Q: What surface of the target does this nanobody cover? The target is the exodeoxyribonuclease 7 small subunit from Chromobacterium violaceum.

Target sequence: MAKAAKAPASFETALAQLEDIIQAMDSGDMPLETALASYKQGTELIKFCQGKLADAEQQLKILENNELKTLDLPNGQ

Starting nanobody: QVQLVESGGGLVQAGGSLRLSCAASGFTDGIRTMGWYRQAPGKQRELVAAIILRYFTEYADFVKGRFTISRGNAKNTVYLQMNSLSVEDTAVYYCATSSTLHYSPGSMDYWGQGTQVTVSS

Computed backbone of the complex, before any changes:
Amino acid sequence: MAKAAKAPASFETALAQLEDIIQAMDSGDMPLETALASYKQGTELIKFCQGKLADAEQQLKILENNELKTLDLPNGQ
Amino acid sequence: QVQLVESGGGLVQAGGSLRLSCAASGFTDGIRTMGWYRQAPGKQRELVAAIILRYFTEYADFVKGRFTISRGNAKNTVYLQMNSLSVEDTAVYYCATSSTLHYSPGSMDYWGQGTQVTVSS
């Protein structure tokens, strides 16, 4: 039960963690072990975010399709 | 609203090297991913290499070890160092950007005009 690493709770949380990693990388002078860990964590966070963006894009396509069908219902044509 | 200018293409002998450059201008604050793509005649445009959030790189399986994507220190500039070129690398190479973290060709928002790379045997 001492594991600290876990999947991010949300897209927004993952993006905030990525921004922290980017800021640390931009500041320079990161020790090698920390830089490697940050790169690995950043890669995992990017994959998580990419998955969430893909899910959101698919949900938007569903909503747009339902919106178009709703607009067509009064048509009766 | 983003303009991309590629340079560095040309004719090179097999086994040779080229370095491609791409500079993005215009409204660049939203760029999250920049990448290099290629299209040979009669083939689909395919990923070569991408850089995500200026630090995280991805390579197509055929490219790892031979090509290196890197960013410039100023502006949204990326490079593609291509080593050990073969005739199969002959294609038009495009720079592209995205406001997302995706790098598939269909996810890219803006494209450059492309630069021809021709590898002779």

A: It covers a largely hydrophobic helical surface with some polar and acidic side chains. The structures here are computed, and every verdict on binding is a prediction drawn from a modeled interface, with nothing measured.

Q: How does the starting design sit there?

A: With each chain numbered sequentially, the binder's CDR2 loop puts Ile52, Leu53, Tyr55 and Phe56 against a patch around target Ile22, Met25 and Ile46. Binder Arg54 forms a salt bridge with target Asp26, and binder Thr57 hydrogen-bonds to target Tyr39. From CDR3, Leu101 and His102 reach target Cys49, Gln50 and the target's own Leu53. This is the initial working design, the best so far, from which a mutant is made and against which it is judged.

Q: What happens with F56V and T100D together?

A: The pair is predicted to diminish binding greatly. Binder Phe56 lies against target Ile22, Met25, Tyr39, Gly42 and Ile46, while Thr100 in CDR3 has no stable contact. The mutant cannot be placed reliably, so its contacts are unknown. Valine may be too short to replace the ring, but the new aspartate could also contribute.

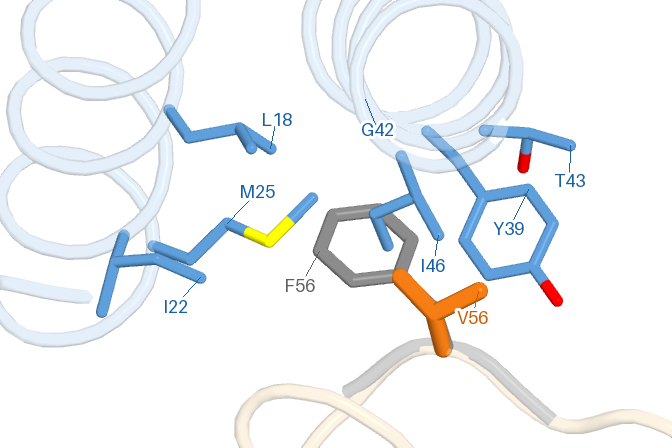
F56V is overlaid on the working design's pose, with the old side chain gray, the new one orange, and target residues including Met25, Tyr39 and Ile46 blue. Each close-up shows one of several predicted models, with close polar atoms joined by dashes; some don't hold up in repeat predictions, and the text doesn't count them.

Q: What about Y55I?

A: This edit is also predicted to diminish binding sharply. Binder Tyr55 rests on target Ile22, Met25 and Asp26 and hydrogen-bonds to that aspartate. The mutant's placement is uncertain, but isoleucine has neither a broad ring nor a hydroxyl, and either loss could matter.

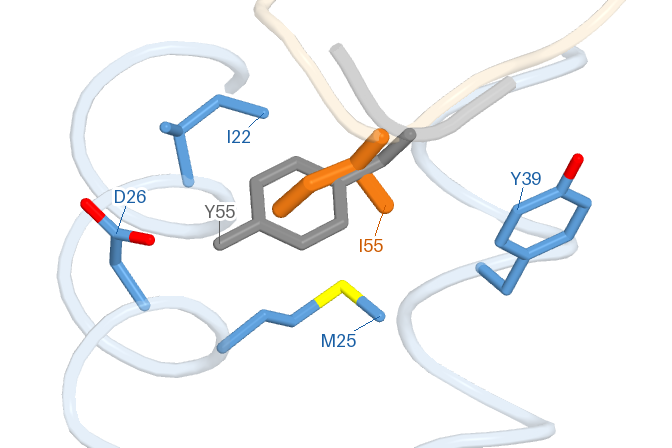
Y55I is shown beside target Ile22, Met25, Asp26 and Tyr39.

Q: How does Y55F with L101T fare?

A: Binding is predicted to diminish steeply, and no dependable pose emerges. Phenylalanine keeps the ring of binder Tyr55 but has no hydroxyl to offer target Asp26. Binder Leu101 touches target Cys49 and bonds through its backbone to Gln50, and threonine is shorter and more polar. The two effects cannot be separated.

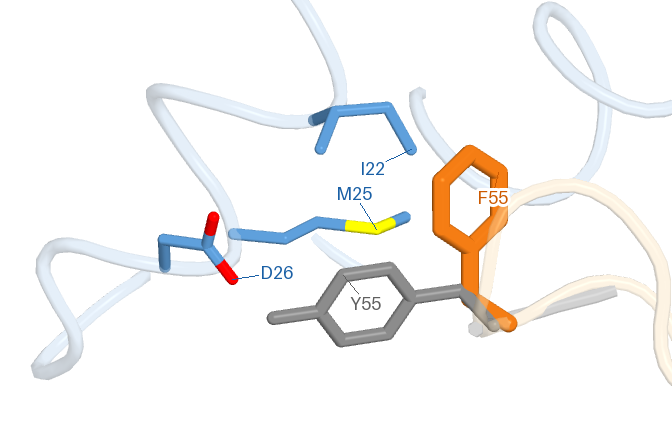
Y55F is overlaid on the working design's pose near target Ile22, Met25 and Asp26.

Q: And I52M with Y55I?

A: The prediction is greatly diminished binding. Binder Ile52 normally leans on target Ile46, and where the more flexible methionine would sit is unresolved. Since Y55I alone already causes a large drop, this says little about I52M.

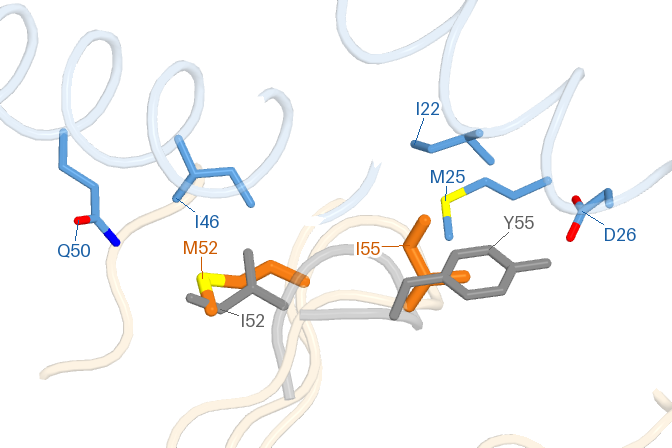
I52M and Y55I appear with target Ile22, Met25, Asp26, Ile46 and Gln50.

Q: What do Y55P and H102F do?

A: Together they are predicted to diminish binding. Proline removes the tyrosine ring and constrains the CDR2 backbone. Binder His102 lies against target Gln50 and Leu53 and hydrogen-bonds to the Gln50 backbone, which a phenylalanine side chain cannot do. Without a trustworthy pose, it is unclear why the loss is milder than with Y55I.

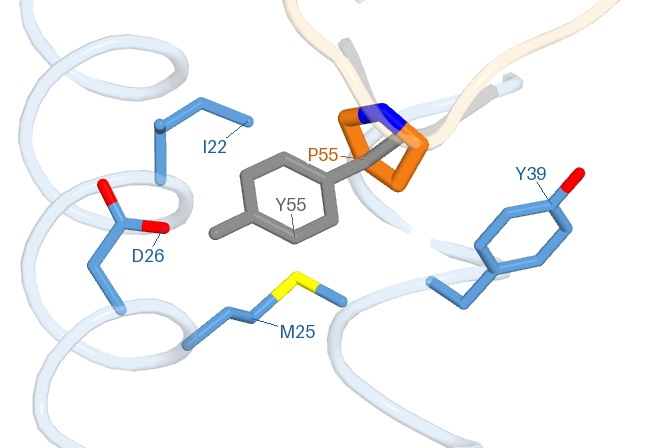
Y55P is shown near target Ile22, Met25, Asp26 and Tyr39.

Q: What is the effect of F56L?

A: By itself, it is predicted to diminish binding severely. Leucine is still hydrophobic, yet the model finds no convincing placement. The flat ring of binder Phe56 probably fills the space over target Gly42, between Tyr39 and Ile46, better than a smaller, branched side chain.

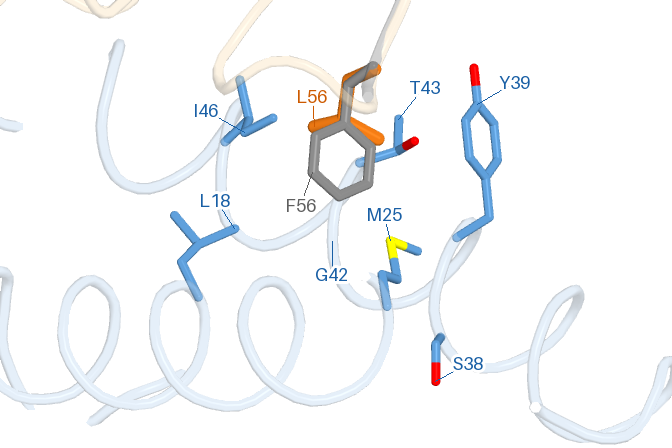
F56L is laid onto the working design's pose among target Met25, Tyr39, Gly42 and Ile46.

Q: How about I52T with Y55V?

A: This mutant is predicted to diminish binding by a wide margin. Its contacts are uncertain, but both edits shrink CDR2 side chains that cover hydrophobic target residues, Ile46 for the former and Ile22 and Met25 for the latter. Poorer coverage at either spot could be responsible.

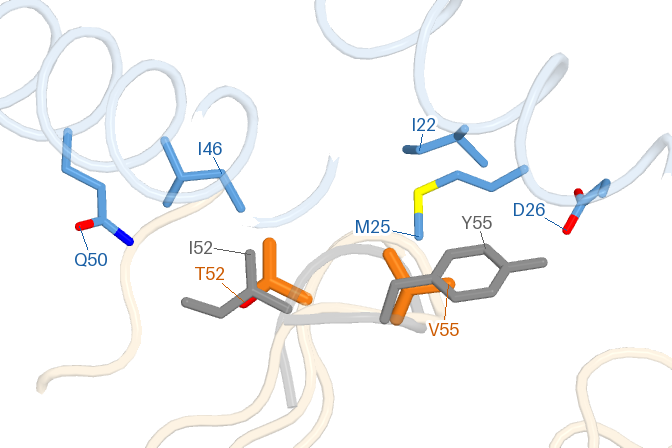
I52T and Y55V are drawn with target Ile22, Met25, Asp26 and Ile46.

Q: What does L53M in the binder do?

A: Predicted binding is essentially unchanged. Binder Leu53 contacts target Leu18, Ile22 and Ile46, and methionine keeps Leu18 and Ile22. Elsewhere, binder Arg32 picks up target Leu15, and binder Phe56 picks up target Leu18. These shifts may offset each other, and the working design keeps leucine.

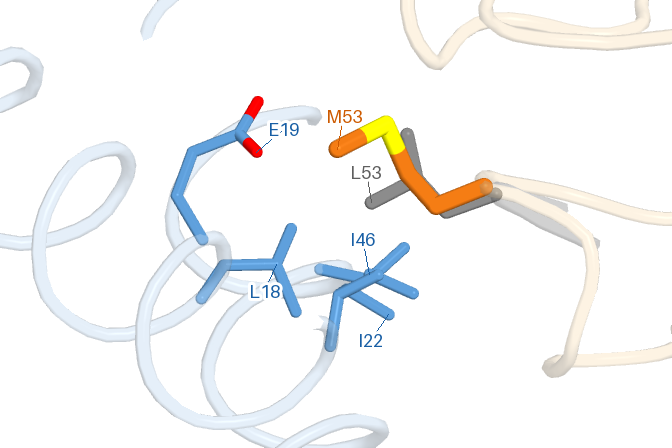
L53M appears beside target Leu18, Glu19, Ile22 and Ile46.

Q: And L53Y?

A: Tyrosine here is predicted to diminish binding. No reliable pose shows its contacts, but a rigid ring with a polar tip may suit target Leu18 and Ile22 less well than leucine or methionine does.

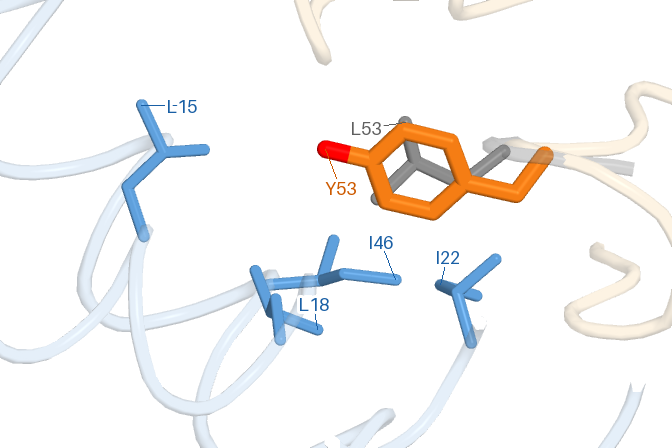
L53Y is overlaid on the working design's pose near target Leu15, Leu18, Ile22 and Ile46.

Q: What comes of L101N?

A: It is predicted to diminish binding substantially. Asparagine could in principle keep the backbone bond to target Gln50, but it is a polar substitute for the leucine against target Cys49. Lost hydrophobic packing is a plausible cause, although the new geometry is unresolved.

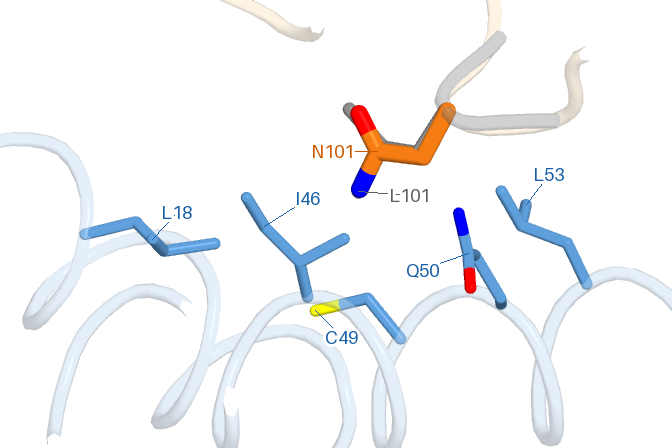
L101N is laid onto the working design's pose by target Ile46, Cys49, Gln50 and Leu53.

Q: How does L53P compare?

A: Predicted binding diminishes greatly, leaving no clear pose. Proline lacks leucine's reach toward target Leu18, Ile22 and Ile46 and may distort CDR2. Taken with methionine and tyrosine, it suggests that this position prefers a fairly long, adaptable, nonpolar side chain.

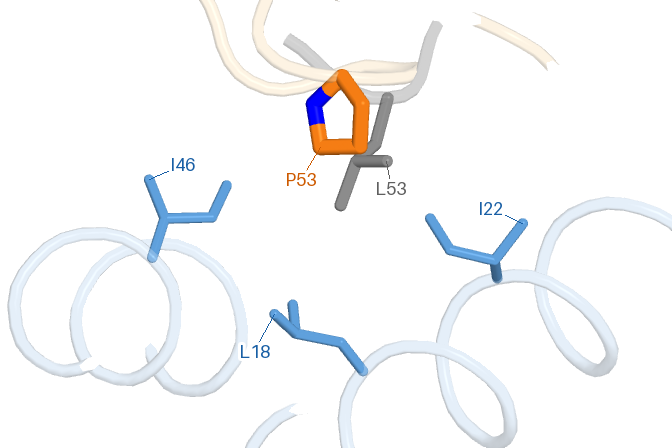
L53P is overlaid on the working design's pose beside target Leu18, Ile22 and Ile46.

Q: What about D29S with Y55I?

A: The combination is predicted to diminish binding heavily. Binder Asp29, in CDR1, has no consistent target partner, and the mutant's contacts cannot be assigned. Y55I alone is enough for a loss this large, and the serine does not rescue it.

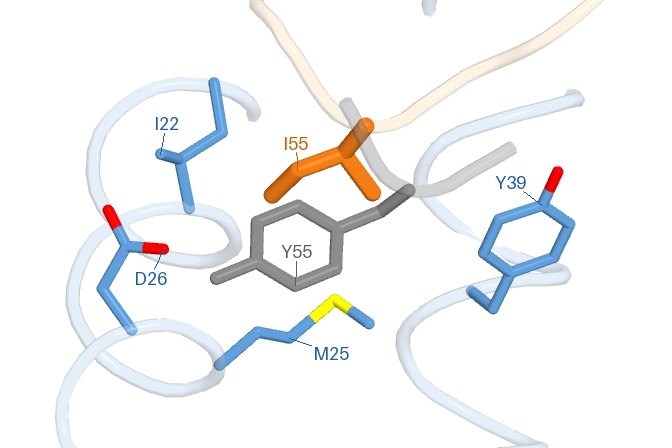
Y55I is drawn with target Ile22, Met25, Asp26 and Tyr39.

Q: And L101S with H102M?

A: These edits are predicted to diminish binding strongly. Serine offers target Cys49 little nonpolar surface, and methionine cannot reproduce histidine's hydrogen bond to the target Gln50 backbone. The result agrees with L101N, but with paired edits and an uncertain pose, neither can be singled out.

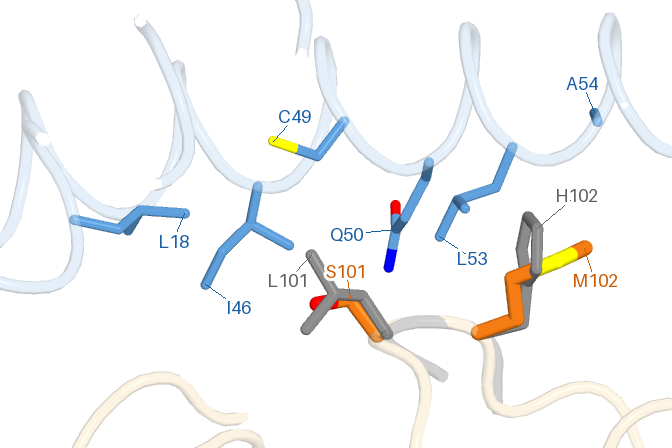
L101S and H102M are laid onto the working design's pose near target Cys49, Gln50 and Leu53.

Q: What happens with T100L and Y103L?

A: They are predicted to boost binding greatly, and this mutant becomes the working design. Binder position 100 has no stable target contact before or after, and position 103 only grazes target Gln50 with either side chain. Elsewhere, binder Glu58 gains a hydrogen bond to Gln50. The edited residues' own contacts do not explain the gain. The leucines might change how CDR3 settles, but neither can take the credit alone.

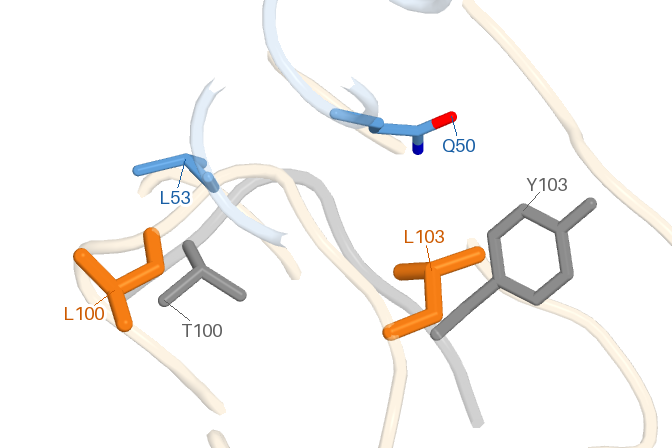
T100L and Y103L are shown with target Gln50 and Leu53.

Q: What does H102N do on that background?

A: It is predicted to boost binding, so it joins both leucines in the working design. Before this edit, binder His102 lies against target Gln50, Leu53 and Glu57 and hydrogen-bonds to Glu57. Asparagine keeps only target Leu53, while binder Tyr55 regains packing against target Asp26. A smaller residue may let the rest of the interface seat better, even though it gives up local contacts.

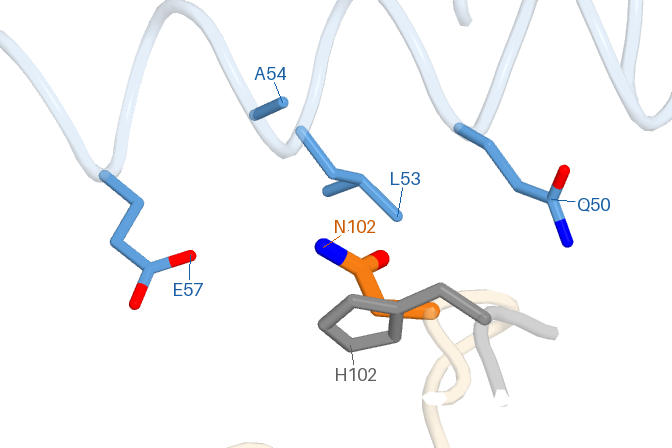
H102N appears beside target Gln50, Leu53, Ala54 and Glu57.

Q: How does Y55I fare in this working design?

A: It is again predicted to diminish binding, though less steeply than before. Isoleucine retains target Ile22 and Met25 and adds Tyr39, but loses the packing on Asp26 and the hydrogen bonds to its side chain and backbone. Binder Phe56 also trades target Met25 for Leu18. Hydrophobic contact alone seems unable to replace tyrosine's polar anchoring.

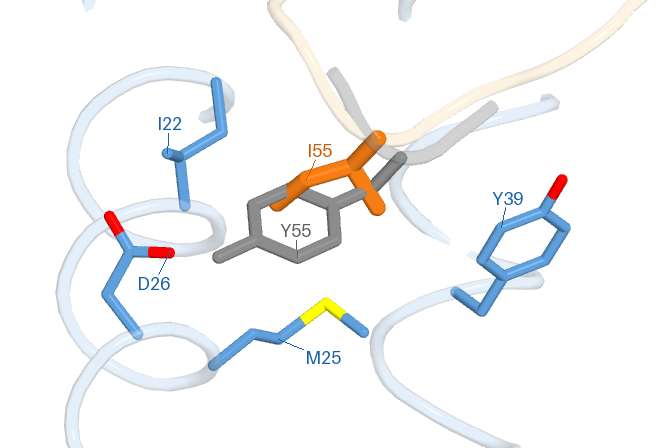
Y55I is shown among target Ile22, Met25, Asp26 and Tyr39.

Q: What about N102R?

A: Arginine is predicted to diminish binding, so Asn102 stays in the binder. The longer side chain keeps target Leu53, extends to Ala54 and Glu57, and forms a salt bridge with Glu57. Those additions do not explain a loss. Perhaps restraining and desolvating a long, charged side chain costs more than the bridge returns.

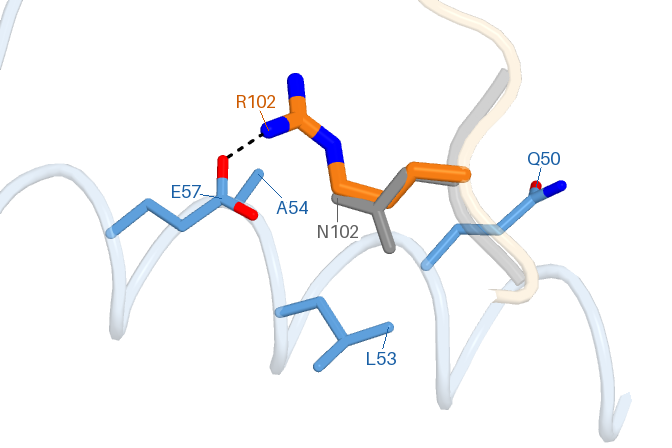
N102R is drawn with target Gln50, Leu53, Ala54 and Glu57.

Q: And Y55E?

A: Binding is predicted to diminish drastically. Glutamate keeps packing only against target Ile22, loses the hydrogen bonds, and brings a negative charge close to target Asp26. Binder Phe56 shifts from target Met25 to Ile22. Charge repulsion probably explains why this costs more than isoleucine on the same background.

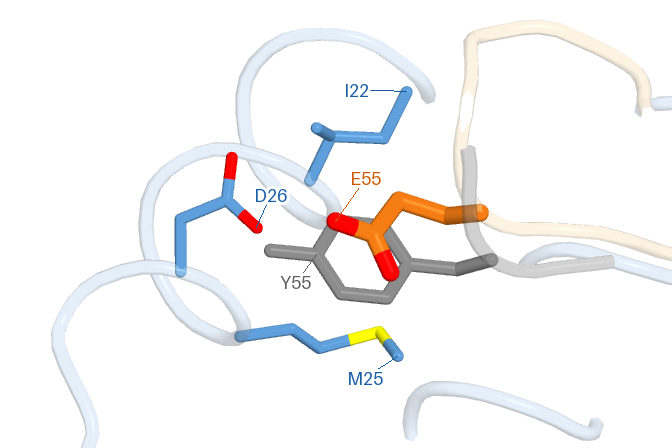
Y55E appears near target Ile22, Met25 and Asp26.

Q: What does Y55M do?

A: Methionine is predicted to diminish binding, and the working design keeps tyrosine. The new side chain covers target Ile22 and Met25 but no longer engages Asp26. Binder Phe56 gains target Leu18 and Ile22 while losing Met25. As with isoleucine, the missing bonds to Asp26 are a likely cause.

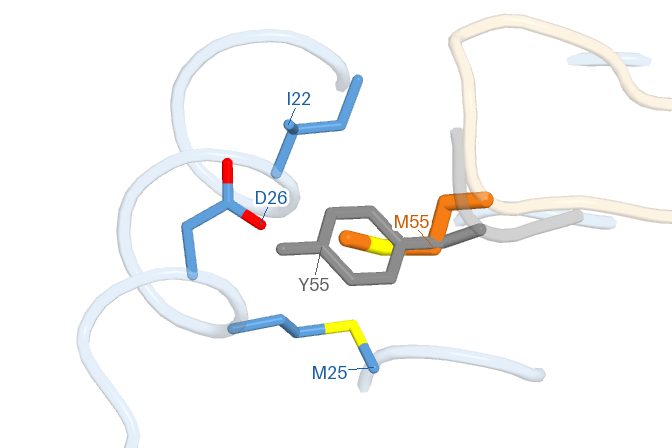
Y55M is shown beside target Ile22, Met25 and Asp26.

Q: Which design ranks best overall?

A: The one carrying T100L, H102N and Y103L. Together these edits are predicted to boost binding greatly over the start, and the interface is modeled with moderate confidence.

Its sequence: QVQLVESGGGLVQAGGSLRLSCAASGFTDGIRTMGWYRQAPGKQRELVAAIILRYFTEYADFVKGRFTISRGNAKNTVYLQMNSLSVEDTAVYYCATSSLLNLSPGSMDYWGQGTQVTVSS

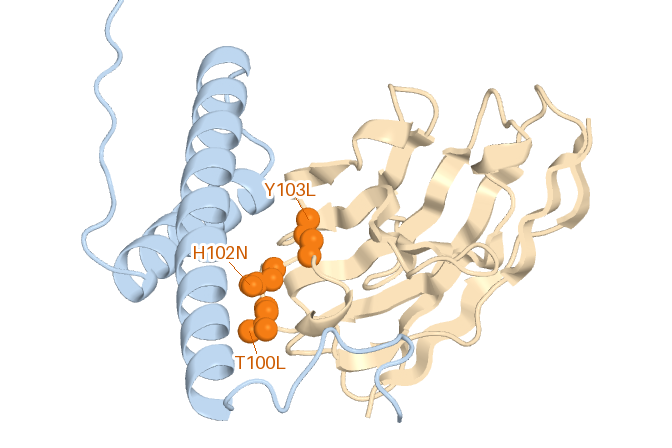
The whole complex shows the target in pale blue and the binder in pale orange, with the side chains changed by T100L, H102N and Y103L as orange spheres.

Q: So what does this target want from a binder?

A: The predictions favor a CDR2 that covers the hydrophobic patch and anchors to target Asp26. Binder Tyr55 does both, and binder Phe56 supplies a ring over target Tyr39, Gly42 and Ile46. Binder position 53 accepts leucine or methionine against target Leu18 and Ile22. Binder Ile52, Arg54, Thr57 and Glu58 meet target Ile46, Asp26, Tyr39 and Gln50 respectively, though no mutant isolates their roles.

In CDR3, the predictions favor Leu101 against target Cys49, a compact, neutral Asn102 beside target Leu53, and the leucine pair at binder positions 100 and 103, whose benefit may be indirect. They disfavor giving up the binder's rings at 55 or 56, tyrosine or proline at 53, a small polar residue at 101, and negative charge near target Asp26. They also disfavor arginine at binder position 102, where extra contacts and a salt bridge still come with weaker predicted binding.